# Editing a minibinder against phospholipase A2

The target is a jawed-vertebrate phospholipase A2, or possibly one domain of it.

Target sequence: MISTLLCYGDRLRIPLLALNLYGCHCGTGGFGKPLDAVDRCCFLHDCCYRHTRLSLKCHNRVKWQRYKLLCKTSETECQSKSICGRTACECDKQLAECLTVAKPQRKHSFYKRDLCQGAKGSCPAMHQNWTKTLH

Starting minibinder, 73 residues: NEIIRIIRFLFKDFRKSLRILIDSIKDVLNDGGGDDALERIIKMIKAFFKTFKEMVREHIREIREVIRELRNQ

Here is the predicted structure of the unmutated complex.
Amino acid sequence: MISTLLCYGDRLRIPLLALNLYGCHCGTGGFGKPLDAVDRCCFLHDCCYRHTRLSLKCHNRVKWQRYKLLCKTSETECQSKSICGRTACECDKQLAECLTVAKPQRKHSFYKRDLCQGAKGSCPAMHQNWTKTLH
Amino acid sequence: NEIIRIIRFLFKDFRKSLRILIDSIKDVLNDGGGDDALERIIKMIKAFFKTFKEMVREHIREIREVIRELRNQ
């Protein structure tokens, strides 16, 4: 994950350390309705990892999956040969691209996670965006 | 080459995130701090440094893999 986000550098609108403590779905775990576009990026990334783990029968901790990638000026290229490595890389690429567009809000930084409420919804991106990315 | 890039990234990311932490602490104090405000601030600081330590550990793992690849050439 870090290697992929490194390729995007300053195009990311929030630093990674702060991102891990952002909203209800960024970093570890996830509960409640995503608070905003940044939090939804993280929610969809969680969905992508869940699909990799459950549907592709990859390792229980997909975030530890090693992969290779090439940083291009305009686009990051996933180069892993295994399905698990390639899929983990594509999940991280999708997150990075989402984070170049989503505008962070300071009121959601260092968010108090016990305030997270509501239904987070199903992983609808699994059928539309995630599958297309893997193509 | 990649080691230097990783180190520069960590420094830049840490500085940006520290600024956000300081601003978030100011927001807690400005909202009328009570006994819970101090405990909240301590939790935020603890989470910040815990997360940073984990990120450093992950980058160290990547550096070790690069060194191993060079040794196998």

The site on the target has a hydrophobic middle (P15, L16, L17, L21 and F110), further nonpolar surface at I2 and L6, and charged residues including D10, K63, R66 and R106. The binder meets it with two helices.

Every structure and outcome here is computed, not measured. Each mutant is made from the working design, the best one so far.

## S24->G/L70->I

Problem: What does S24->G/L70->I do to the strength of the complex?

Solution: Nothing notable is predicted, so the starting design stays. Binder S24, in helix 1, only grazes target R106, S109 and F110, so glycine probably gives up little. Binder position 70 makes no lasting target contact with either side chain.

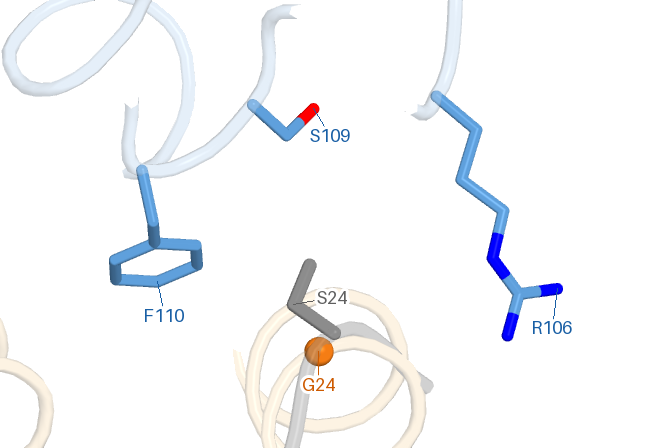
S24->G, with the old side chain in gray, the new residue in orange and target R106, S109 and F110 in blue. Only one of the repeated predictions is pictured each time, with dashes for its possible hydrogen bonds; the description keeps to bonds found in a majority of the models.

## D23->W/E65->W

Problem: Is the effect of D23->W/E65->W on affinity positive, negative, or null?

Solution: Positive, by prediction, and this becomes the working design. Binder D23 and E65 form salt bridges with target R106 and R66, respectively. The tryptophans keep only the packing, while binder E62 takes over the bridge to target R66. Aromatic rings can lie favorably against arginine, but neither edit can be credited alone.

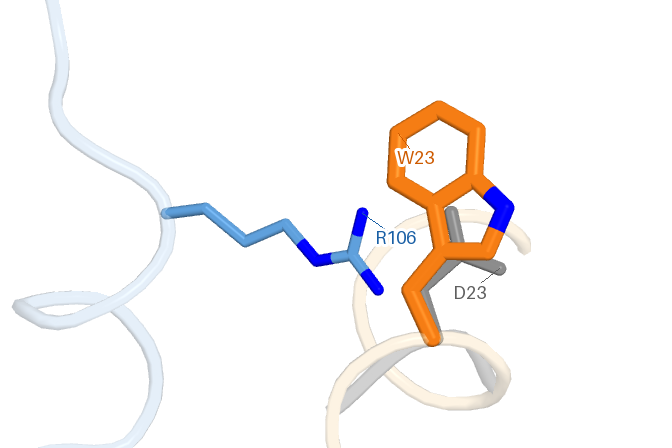
D23->W beside target R106.

## I6->V/F9->I

Problem: After I6->V/F9->I, how well does this binder bind?

Solution: Less well than before, the prediction suggests, so both edits are dropped. In helix 1, F9 rests on target L6 and L16, whereas isoleucine reaches only L6. Valine loses binder I6's faint touch on target L6. The smaller side chains probably cover this hydrophobic patch less fully.

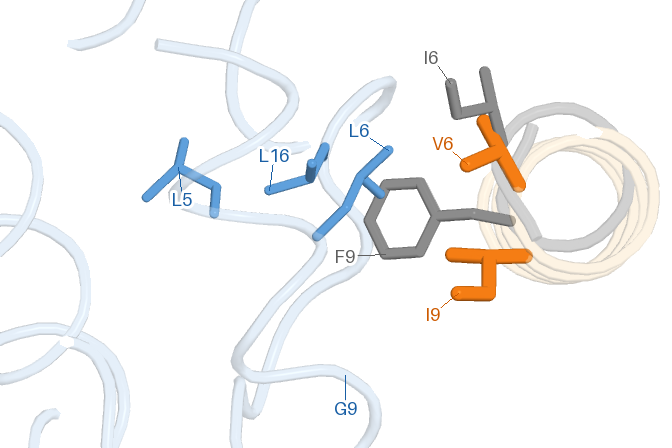
I6->V/F9->I with target L5, L6, G9 and L16.

## S17->R/F52->V

Problem: What does S17->R/F52->V do to the strength of the complex?

Solution: It is predicted to weaken it greatly, and the mutant is discarded. Binder S17 nestles against target P15, L17 and A18, hydrogen bonding to the A18 backbone, while binder F52 covers target L17. The mutant cannot be placed reliably, so its contacts are unknown. Arginine may be too large here, though valine may also contribute.

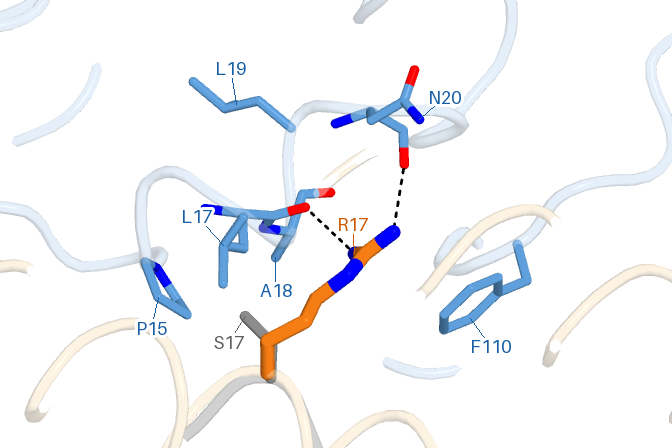
S17->R with target P15, L17, A18 and their neighbors.

## E2->R/H59->F

Problem: Is the effect of E2->R/H59->F on affinity positive, negative, or null?

Solution: The computed effect is positive, and both edits are kept. Binder F59 lies against target I2 as histidine does, and its less polar ring plausibly suits isoleucine better. Binder position 2 goes from no lasting contact to brushing target S3, and may share the credit.

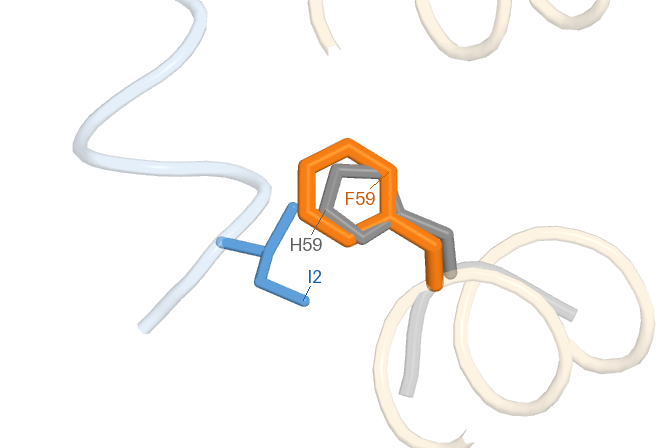
H59->F beside target I2.

## K16->L/R40->K

Problem: After K16->L/R40->K, how well does this binder bind?

Solution: It is expected to bind about as well as before, and the working design stands. Leucine keeps binder K16's contact with target P15 but loses the salt bridge to target D10. Lysine loses binder R40's hydrogen bond to the target F110 backbone and sits near the like charge of target K112. These polar links appear dispensable.

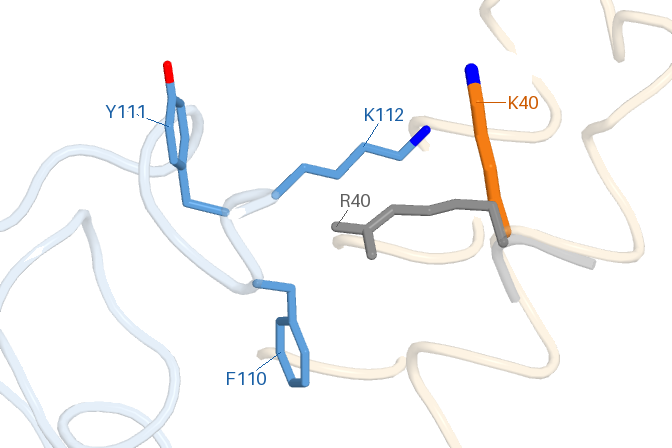
R40->K with target F110, Y111 and K112.

## S24->N/A47->V

Problem: What does S24->N/A47->V do to the strength of the complex?

Solution: It weakens the modelled complex and is set aside. Asparagine hydrogen bonds to the target R106 backbone and meets target F110, while valine, like alanine, touches target L21. However, binder I20 leaves target F110, and binder D27 loses its bridge to target R106. The added bulk may displace neighboring contacts.

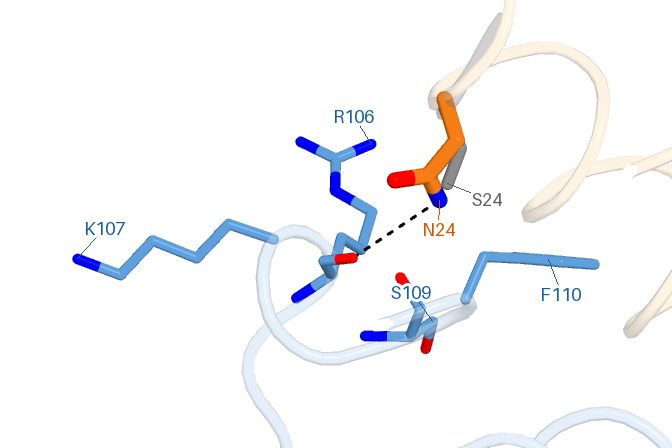
S24->N with target R106, K107, S109 and F110.

## K12->R/T51->F

Problem: Is the effect of K12->R/T51->F on affinity positive, negative, or null?

Solution: Negative in the prediction, so neither edit is kept. Arginine preserves binder K12's salt bridge to target D10. In helix 2, T51 touches target L17 and N20, whereas phenylalanine meets target N20 and L21. The ring may fit poorly where threonine sits snugly.

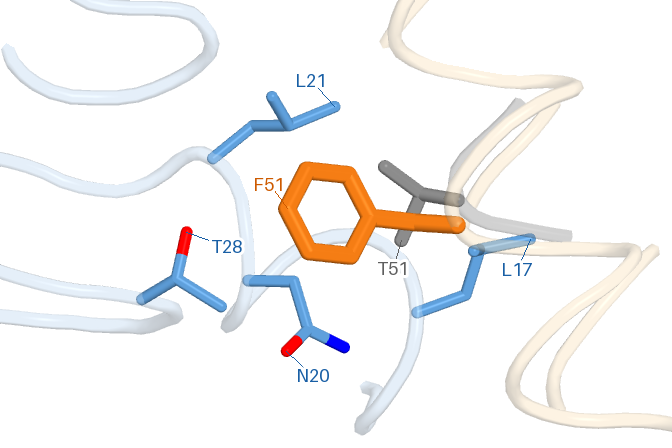
T51->F with target L17, N20, L21 and T28.

## M55->V/E58->W

Problem: After M55->V/E58->W, how well does this binder bind?

Solution: Far less well, by prediction, and the mutant is dropped. Binder M55 covers target L16 and L17, but valine touches target I2 instead. Tryptophan trades binder E58's salt bridge with target K63 for contacts with target I2, S3 and L6, while binder F59 loses I2. The new contacts apparently cannot replace the old.

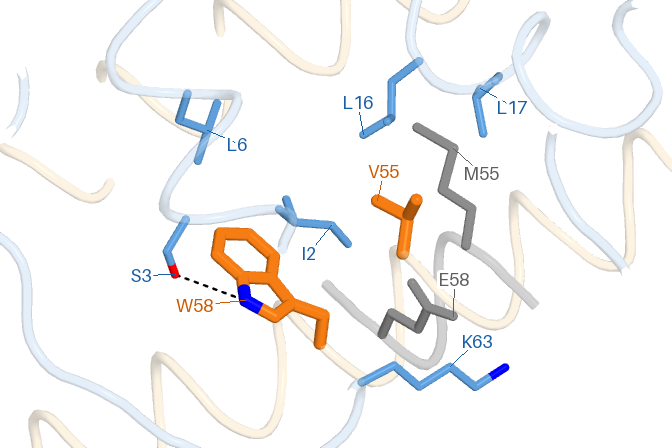
M55->V/E58->W with target I2, S3, L6, L16, L17 and K63.

## F9->Y/F52->H

Problem: What does F9->Y/F52->H do to the strength of the complex?

Solution: Nothing notable, as computed, and the working design is unchanged. Tyrosine keeps the contacts with target L6 and L16 and adds G9, while histidine still meets target L17. Both binder positions seem to tolerate another aromatic ring.

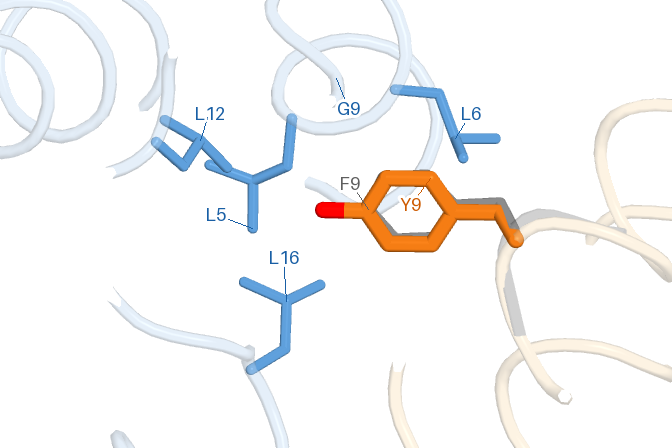
F9->Y with target L5, L6, G9, L12 and L16.

## F52->L/E58->W

Problem: Is the effect of F52->L/E58->W on affinity positive, negative, or null?

Solution: The predicted effect is strongly negative, and both edits are rejected. Leucine retains the contact with target L17. Tryptophan again abandons target K63 for I2 and S3, and binder F59 again loses I2. This repetition suggests that W58 crowds out its neighbor, although it is never tested alone.

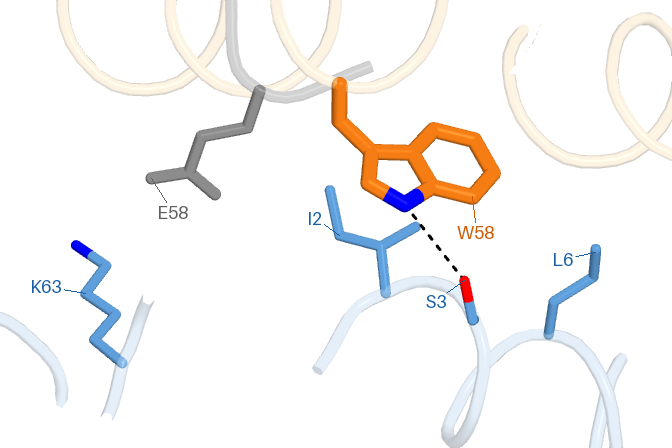
E58->W with target I2, S3, L6 and K63.

## I6->M/F52->V

Problem: After I6->M/F52->V, how well does this binder bind?

Solution: It is expected to bind much less well, so the working design stays. Methionine turns a light touch on target L6 into packing, and valine still meets target L17. These contacts do not explain the loss, though valine may cover leucine less fully than a ring does.

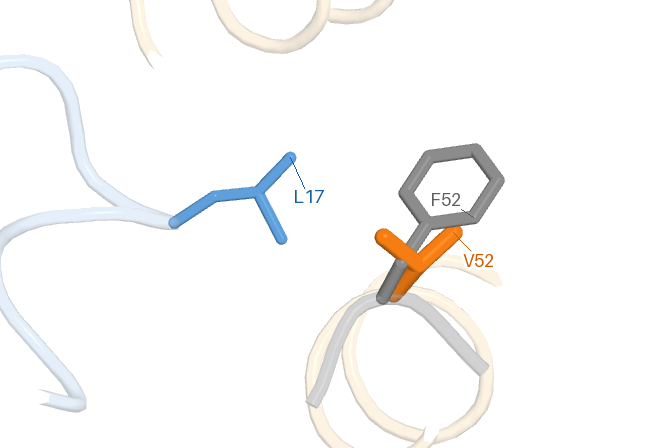
F52->V beside target L17.

## D13->Y/F48->L

Problem: What does D13->Y/F48->L do to the strength of the complex?

Solution: It sharply weakens the predicted complex and is discarded. Binder D13 hydrogen bonds to the backbone of target L16 and L17, and binder F48 spans target L17 and F110. No dependable arrangement emerges for the mutant. Tyrosine probably cannot reproduce aspartate's compact bonding, and leucine may span less surface.

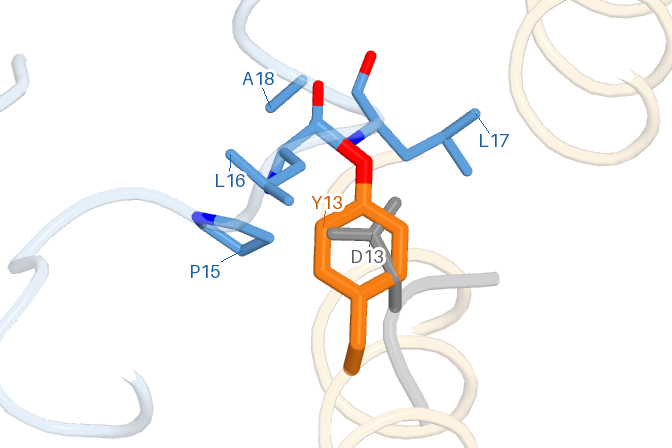
D13->Y with target P15, L16, L17 and A18.

## W23->D/I42->E

Problem: Is the effect of W23->D/I42->E on affinity positive, negative, or null?

Solution: Positive, as modelled, and this becomes the working design. The restored aspartate lies against target R106 as tryptophan does, and binder position 42 has no lasting target contact before or after. Binder F9 gains target L5, while binder I20 loses target F110. The contacts offer no clear explanation, though extra negative charge may suit this basic part of the target.

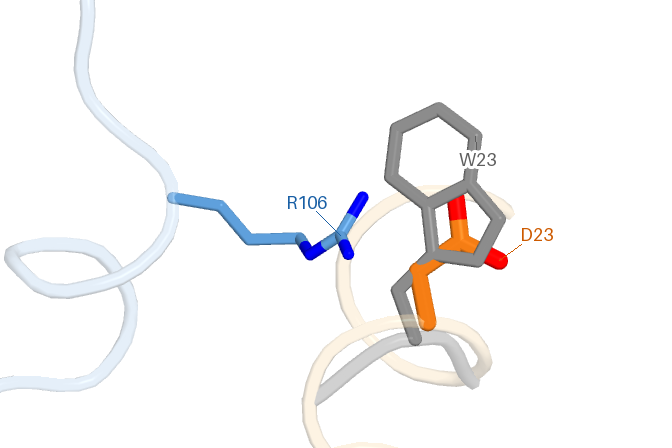
W23->D beside target R106.

## R5->F/S24->E

Problem: After R5->F/S24->E, how well does this binder bind?

Solution: About as well as before, by prediction, so neither edit is adopted. Phenylalanine settles on target L6, which arginine only skims. Glutamate keeps serine's contact with target F110 and adds a salt bridge to target R106. Extra contacts at the margins seem to add little.

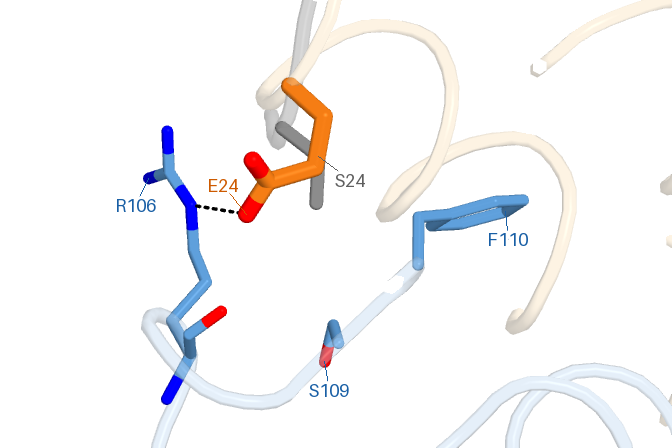
S24->E with target R106, S109 and F110.

## D27->E/M55->Y

Problem: What does D27->E/M55->Y do to the strength of the complex?

Solution: It is computed to weaken it, and the edits are dropped. Glutamate keeps the bridge to target R106 and adds packing, while tyrosine, like methionine, meets target L16 and L17. The contacts leave the decline unexplained, but flexible methionine may fit those leucines better.

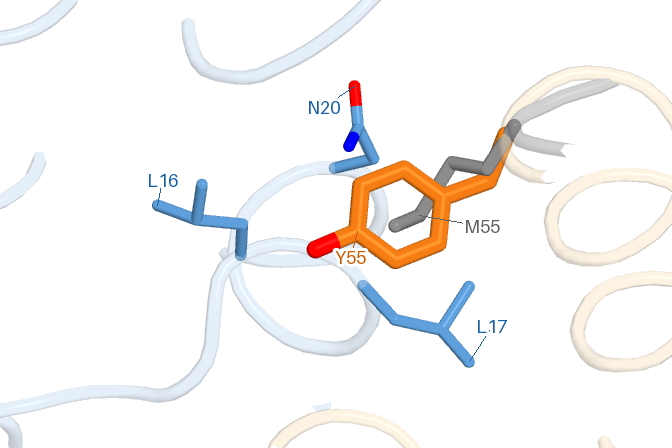
M55->Y with target L16, L17 and N20.

## F52->V/W65->E

Problem: Is the effect of F52->V/W65->E on affinity positive, negative, or null?

Solution: Negative, as predicted, so the working design stands. Valine still touches target L17. Glutamate keeps the packing on target R66 and restores a salt bridge there, but binder E62 loses its own bridge and its contact with target I2. Every mutant carrying V52 fares worse, which casts suspicion on valine without isolating it.

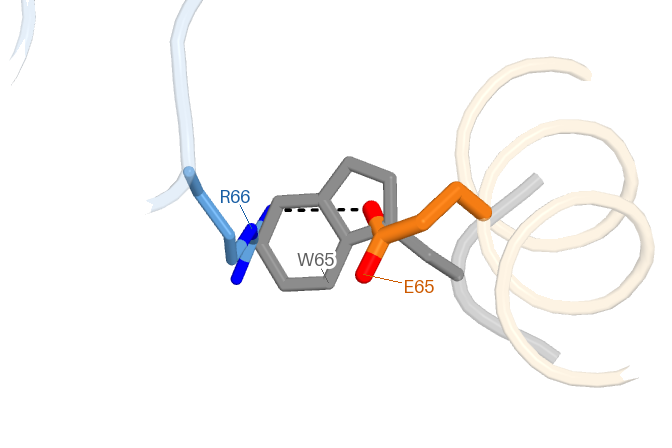
W65->E beside target R66.

## What this target wants from a binder

The best design carries E2->R/I42->E/H59->F/E65->W. It is predicted to bind far better than the start, with a confidently modelled interface.

Final sequence: NRIIRIIRFLFKDFRKSLRILIDSIKDVLNDGGGDDALERIEKMIKAFFKTFKEMVREFIREIRWVIRELRNQ

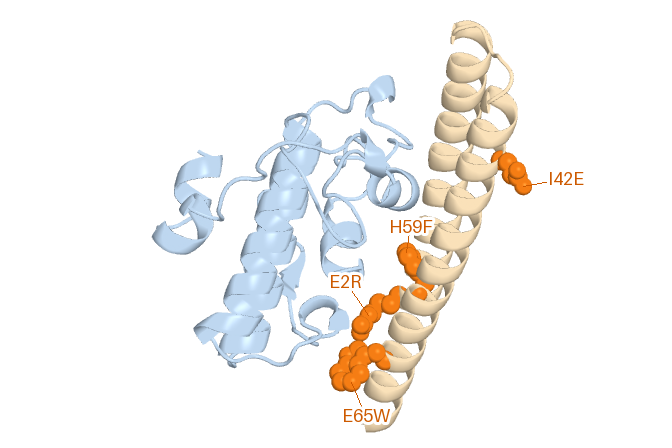
The final complex, with the target pale blue, the binder pale orange and side chains that differ from the start as orange spheres.

The predictions favor a hydrophobic center, with binder F48, F52 and M55 around target L17. Aromatic rings appear to suit binder positions 9 and 52, and the best design also sets F59 against target I2 and W65 against target R66. Compact polar residues at binder positions 13 and 17 bond to the target backbone, while acidic ones at 23, 27 and 58 face target R106 and K63.

The predictions disfavor mutants with bulky residues at binder positions 13, 17, 51 or 58, aliphatic replacements for the rings at 9 and 52, or valine or tyrosine at 55. Because the edits come in pairs, each single-position preference remains an inference.